Side-chain replacements in a minibinder against a DUF4303 protein

A tyrosine on a β-strand, set near a group of acidic loop residues, marks the site considered here on the DUF4303 domain-containing protein from Pseudoalteromonas. Each effect rests on a model's assessment of a predicted interface, so structures and outcomes alike are computed rather than measured.

Target sequence: MSDLIDFDKLKSLVKDAVKTTFTNLQRIHQPDELLGYALCTDDSVMTLYHVAMTQQWLSQDDNTEFEFSPVEWDLSDRDVHFKGVATLLAARLELEDAKLYENYLEEIINPTFKAFVLALLELRQEGVFAKNVFLSVLSADPSEHMLELESAANRKLNSAELLNRFNDWHARFG

Starting minibinder, 65 residues: RKTREEKIKIYREFLEEIKKENPELFKYFESIDELVEIFMERYPRGVLPLDSLAILVKFYAKLRR

Structure prediction before any mutation:
């Protein structure tokens, strides 16, 4: 089963897409500062898209409460950079394995989400993101399980300082 | 931020584009508006990008086979 789903290739494709889109957004939006970058999926983890947030966007009156709420962010580079990822994820729809259907959480959701988190973590370790960039992986329509995965991802991806800011934000707006 | 009416317009435009390239998928749904309603209910915040919608339409169509 796991041999039919190449999570290492998925992680590699996600890393390339993230590095390309983040770098493009930094260049295009200078002198504005990127403060957040997130990967968004669905509750079945069949899709992946990115969203980012900037200091100028955050300073607008209507946006101040959404610093750590990626579903409200609306900045992105071109989705074409994620086409390889989308193709790999969608190819799984052609699998007609009864075991896959019975164990979707363990065979698809958890390891796919983990690949997304590892992609961001490795890029942070490689110095792609400034220390103050909040990173997240989340579902646009989260189940309780997806919220648990998001919470764990945020703890792995972000410094204690960013997590303290997130916790303070959550107390005021969550 | 986009209004509900603006989001509906965007989804309709995206789904028309997906239908042009994948007409066979749309026989599993009563109309484009059915899919708009599904996506508006399931994803109330923000707008899913075109490629994500295309994959989810394929996924939903497979479930209805």

The binder meets this tyrosine, target Y49, with the loop between its third and fourth helices, while helix 4 runs from target T47 toward L93. All replacements are in the binder, and each step is made from and compared with the incumbent, the best design up to that point.

In step 1, the predicted effect of L48F+L56N on binding is unfavorable. Binder L48, in the loop, rests against target Y49, and binder L56, in helix 4, against target D42 and T47. The variant cannot be placed reliably, so the cost could lie in either the bulkier ring or the exchange of leucine for a polar amide.

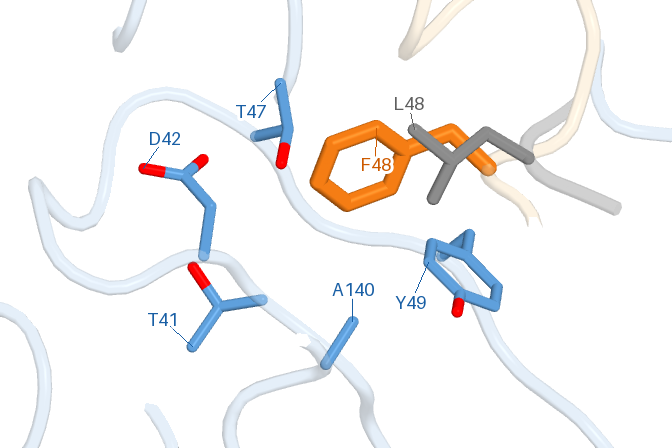
L48F near target D42, Y49 and A140, with the old side chain gray, the new one orange and target residues blue. Each close-up shows one of several predicted models, with close polar atoms joined by dashes; only those that persist from model to model count as bonds in the text.

Step 2, R45K+P49S, reads as a loss in modelled affinity. In the incumbent's loop, R45 touches target V71 and P49 lies against target Y49 and D79. No dependable pose emerges for the variant. Serine may loosen a loop that proline holds in shape, while lysine lacks arginine's broad, flat end.

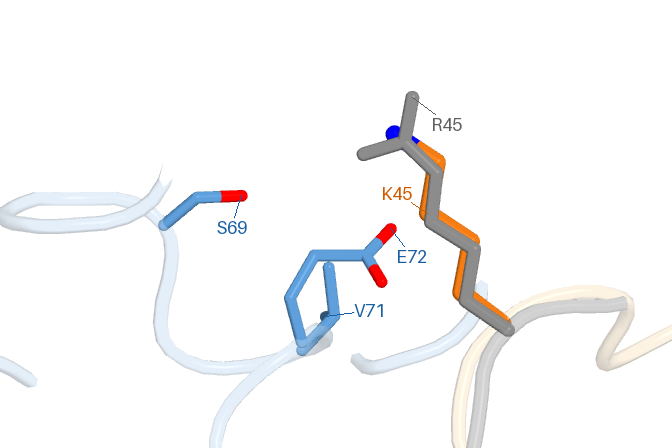
R45K near target S69, V71 and E72, with the variant laid onto the earlier pose.

In step 3, the computed affinity of Y43H+R45V+K58H appears lower than the incumbent's. Binder Y43 covers target D42, A140 and D141, binder R45 meets target V71, and binder K58, in helix 4, lies along target L93 and pairs with E94. The shorter side chains may not reach these partners, although the variant's placement is uncertain.

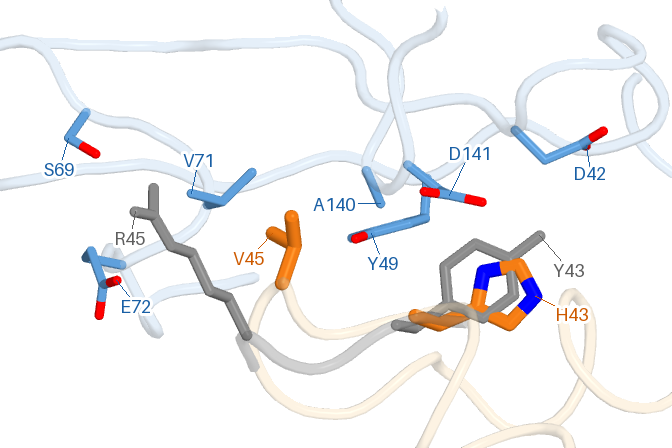
R45V and Y43H near target D42, V71, A140 and D141, with the variant laid onto the earlier pose.

For step 4, V36A+L48F, the predicted effect is favorable, and the variant becomes the incumbent. Where leucine touches only target Y49, phenylalanine also reaches D42 and A140. Binder R45 gains contact with target A140 and a salt bridge to E150, though binder D51 now sits near the like-charged target D79. Binder position 36, in helix 3, has no steady contact before or after. The broader ring is thus the likelier source of the gain, which would implicate L56N in step 1, but neither replacement is tested alone.

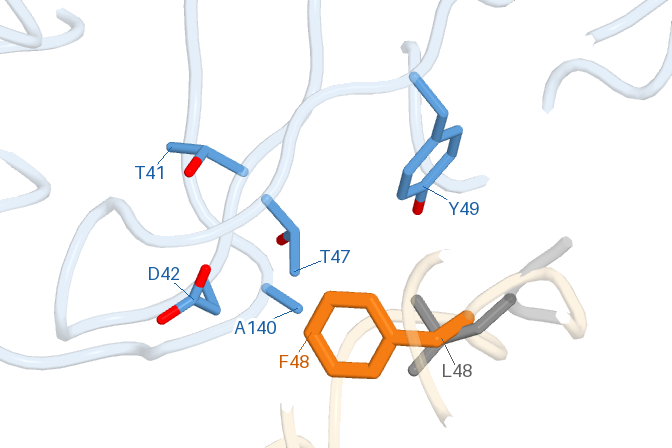
L48F among target T41, D42, T47, Y49 and A140.

Step 5, F48A+I55L+L56V, amounts to a large loss in predicted affinity. Alanine removes the ring that spans target D42, Y49 and A140. In binder helix 4, I55 fits against target T47 and A90 and L56 against target D42 and T47, and both replacements keep the hydrophobicity but alter the branching. Without a trustworthy pose, the lost ring and the changed shapes both remain suspects.

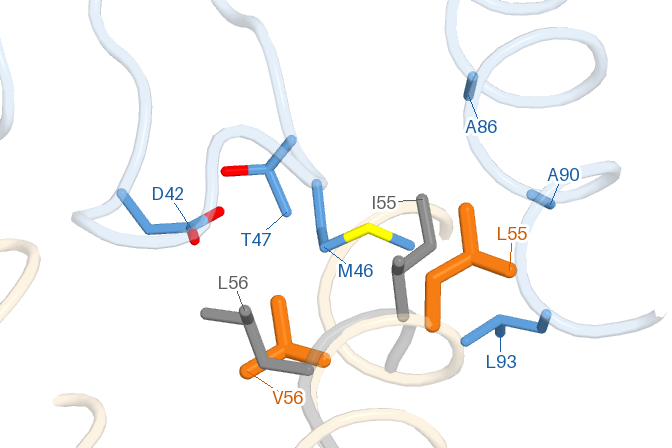
I55L and L56V near target D42, M46, T47 and A90.

In step 6, R42Y+D51E+K58R is expected to bind far more weakly than the incumbent. Tyrosine cannot keep the salt bridge from binder R42, in helix 3, to target D43. Glutamate retains the negative charge that binder D51 holds near target D79, and arginine retains the positive charge facing target E94. The lost bridge is a plausible cause, but the new contacts are unresolved.

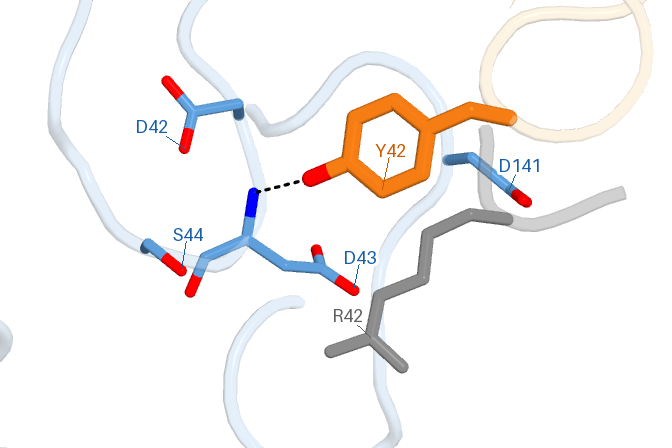
R42Y near target D42, D43, S44 and D141.

The modelled effect of step 7, R42F+S52E, is strongly unfavorable. The binder shifts, and its F42 lies against target D42 and makes a backbone hydrogen bond to target Y49, replacing the bridge to D43. In helix 4, binder S52 touches target T47, whereas E52 pairs with target R78. Binder Y43 leaves target D42 and D141 for Y49 and R78, binder P44 loses target P142, and binder E41 nears the like-charged target D141. The new contacts apparently do not repay those lost.

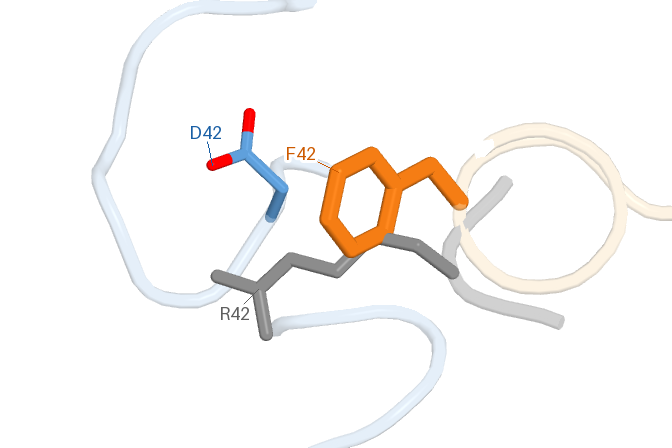
R42F beside target D42, with the old binder laid onto the new pose.

Step 8, F48K+S52K, reads as a steep drop in computed affinity. The lysines replace the ring against target D42, Y49 and A140 and the small serine against target T47, and the binder finds no convincing position. Although the site is acidic, positive charge at these two positions seems a poor substitute for close fit.

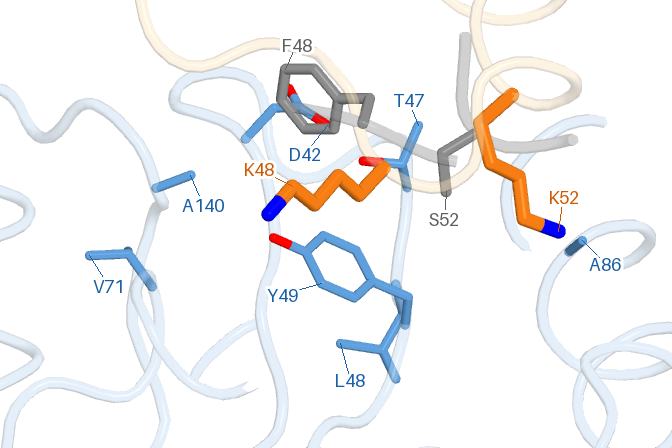
F48K and S52K near target D42, T47, Y49 and A140.

In step 9, the predicted affinity of R42E+P49K is far below the incumbent's. Glutamate reverses the charge that pairs with target D43, and lysine replaces the rigid proline lying against target Y49. Repulsion and a looser loop are both reasonable inferences, though the modelled complex is too uncertain to confirm either.

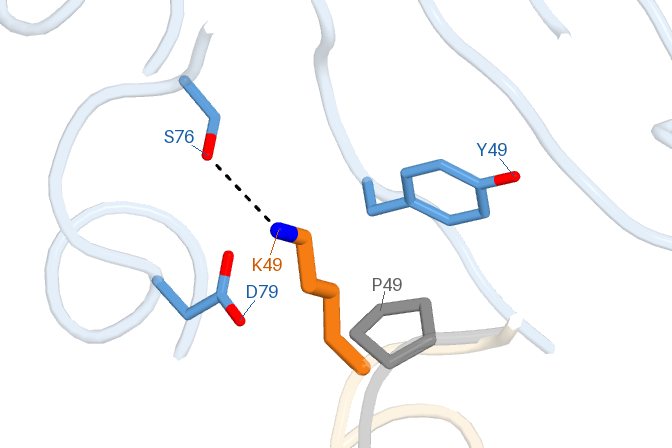
P49K near target Y49, S76 and D79.

For step 10, M40F+S52D+F59K, the computed effect on binding is strongly favorable, and all three replacements pass into the new incumbent. In binder helix 4, F59 rests on target S44 and L93, whereas K59 forms a salt bridge with target D43, hydrogen-bonds to S44 and lies along M46. Lysine plausibly suits this spot by offering a charged tip to the polar loop and a hydrocarbon stem to the methionine.

Binder D52 touches target T47 as serine does, and binder position 40, in helix 3, has no steady contact in either form. Elsewhere, binder R42 settles against target D43 and binder P49 against target D79, while binder D51 is no longer close to that acid. The contacts point to F59K, but no variant isolates its share.

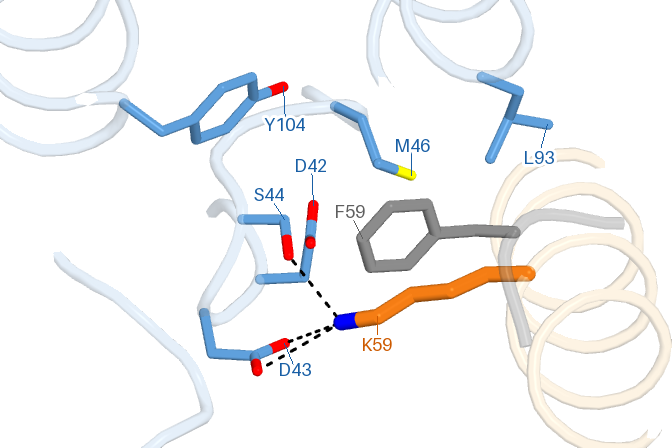
F59K near target D43, S44, M46 and L93.

Step 11, L56Y+K59N, comes out as a large loss in expected affinity. Asparagine is neutral and cannot keep the lysine's salt bridge to target D43, while tyrosine may be too large for the place leucine fills against target D42 and T47. The variant has no reliable pose in which to check either idea.

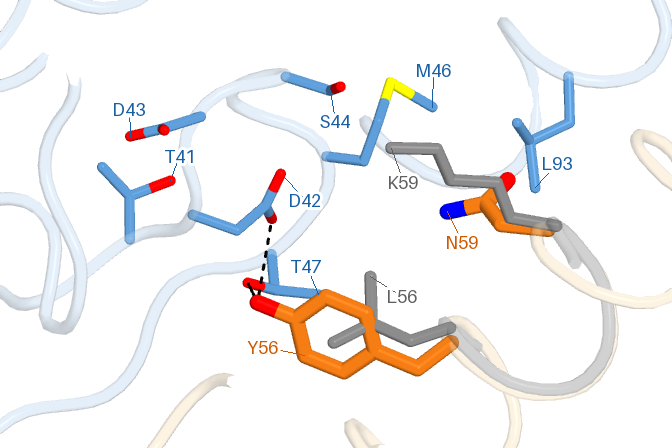
K59N and L56Y near target D42, D43, S44 and T47.

In step 12, the modelled affinity of R45S+D52V+I55R appears much lower than the incumbent's. Binder R45 by now touches target V71, A140 and P142, hydrogen-bonds to the backbones of S139 and A140, and pairs with E150. Serine could keep a backbone bond but has little of that reach. The other replacements put a branched side chain beside target T47 and a charge where isoleucine meets target M46, T47 and A90. Any of these could matter, as the binding mode is left undefined.

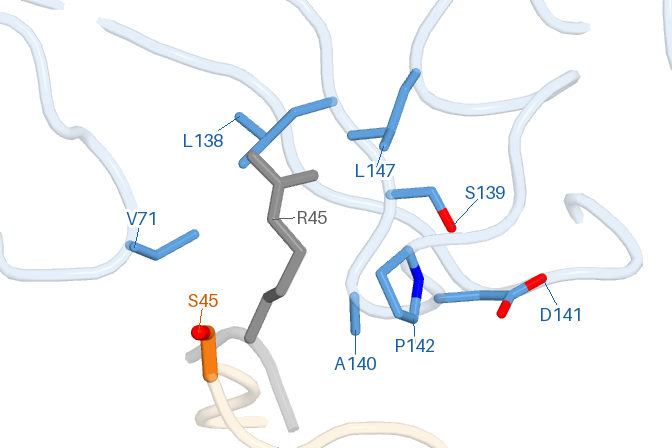
R45S near target V71, S139, A140 and P142, with the variant laid onto the earlier pose.

The predicted effect of step 13, Y43Q+F48L+K59F, is markedly unfavorable. Two replacements restore starting residues, giving up the ring against target T41, D42, Y49 and A140 and the lysine's bonds to target D43 and S44. Glutamine removes the tyrosine that covers two target loops and hydrogen-bonds to target D43. The variant cannot be positioned with confidence, and the three losses cannot be separated.

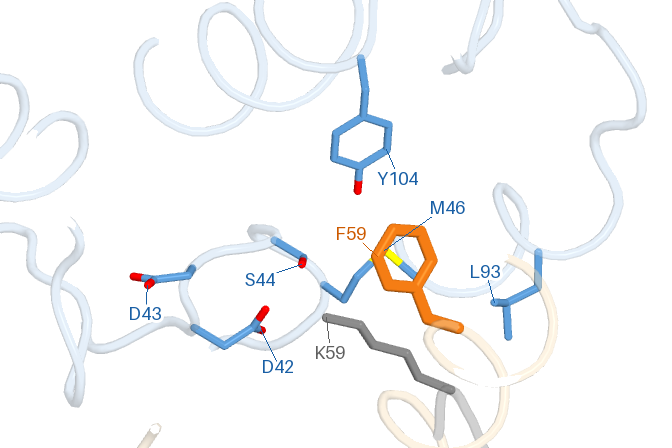
K59F near target D43, S44, M46 and L93.

Step 14, R1L+R42Q+V47S, reads as a large fall in computed affinity. Binder R1 lies against target F66 and forms a salt bridge with E72, whereas leucine makes no lasting contact. Binder Q42 only grazes target D43, A140 and D141, so another bridge disappears. In the loop, binder S47 meets target Y49 more fully than valine does, but binder F48 loses target T41 and binder P49 loses target D79. The missing charge pairs are the most evident explanation.

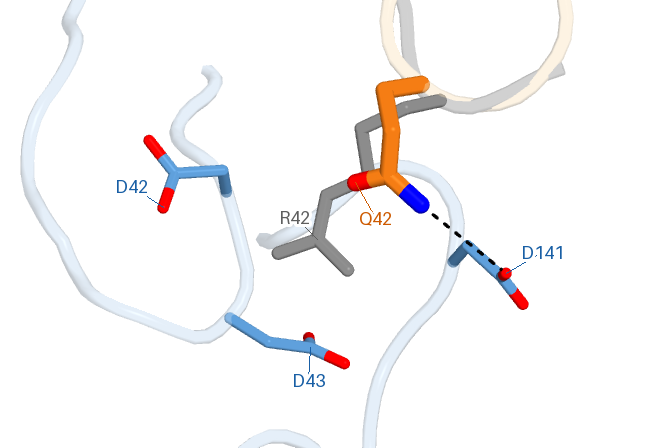
R42Q near target D42, D43 and D141, with the old binder laid onto the new pose.

In step 15, P44I+F48R+K58A is predicted to bind far less tightly than the incumbent. Binder P44 sits against target P142 and binder F48 fills the space by target Y49 and A140, while binder K58 now only brushes target L93. This makes the loop replacements the likelier causes, one removing a proline and the other putting a charge in place of the ring, although no settled pose shows their effects.

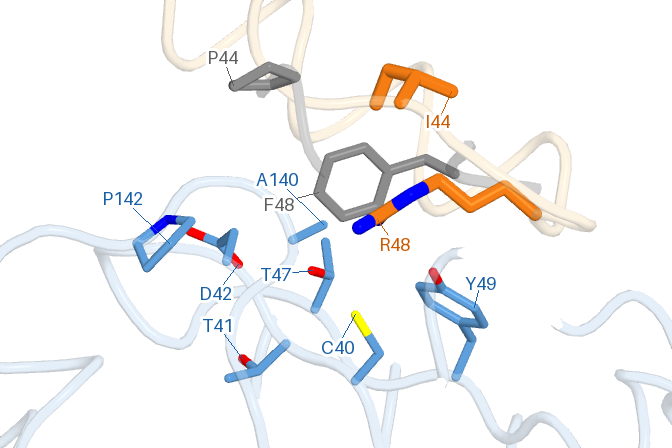
F48R and P44I near target D42, Y49, A140 and P142.

For step 16, P44Q+F48Y+D52E, the modelled effect on binding is strongly unfavorable. Binder Y48 stays against target Y49 and A140 and adds hydrogen bonds to target T47 and the backbones of T41 and D42. However, binder Q44 gives up target P142 for a glancing contact with A140, and binder E52, still on target T47, brings its charge near D79. Binder R42 leans from target D43 toward D141, and binder Y43 loses its contact with target D42 and its hydrogen bond to D43. The added hydrogen bonds seem insufficient to offset the repulsion and rearrangement.

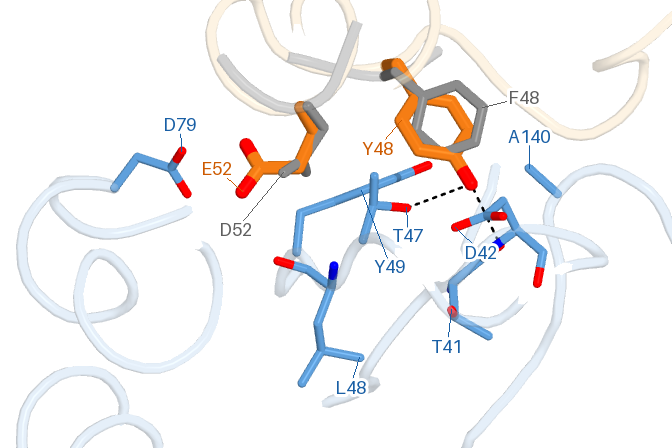
F48Y and D52E near target T41, D42, T47, Y49 and D79.

The best design overall is that of step 10, which carries V36A+M40F+L48F+S52D+F59K. It is predicted to bind far better than the starting design, and its interface is modelled with confidence.

Final sequence: RKTREEKIKIYREFLEEIKKENPELFKYFESIDELAEIFFERYPRGVFPLDDLAILVKKYAKLRR

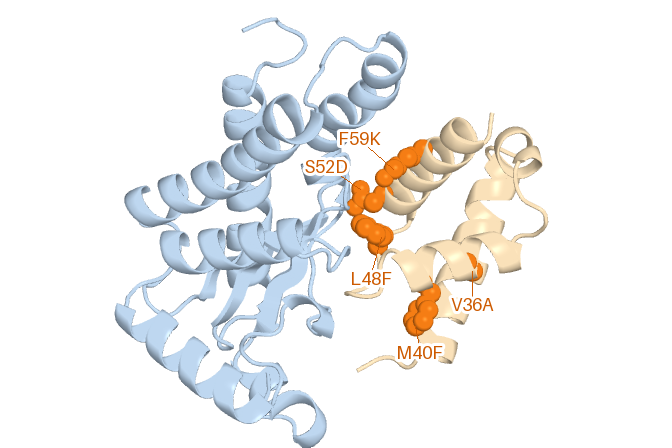
The final complex, with the target pale blue, the binder pale orange and side chains that differ from the start as orange spheres.

The predictions favor a binder that combines a close-fitting nonpolar center with positive charges aimed at particular target acids, although grouped replacements leave each position's role an inference. At the center, they favor phenylalanine at binder position 48 against target Y49 and A140, tyrosine at 43 across the two acidic loops, and prolines at 44 and 49. Aliphatic binder residues I55 and L56 cover the surface around target T47, and binder position 52 appears to need a short side chain such as aspartate or serine.

Around this center, the favored binder pairs its R1 with target E72, R42 and K59 with target D43, R45 with target E150, and K62, which is never varied, with target D97. The predictions argue against neutralizing or reversing the tested charges, replacing the loop prolines, and putting glutamate at binder position 52 or polar side chains at 55 and 56. They also disfavor every tested variant that exchanges the phenylalanine at binder position 48, whether for a smaller residue, a positive charge or tyrosine.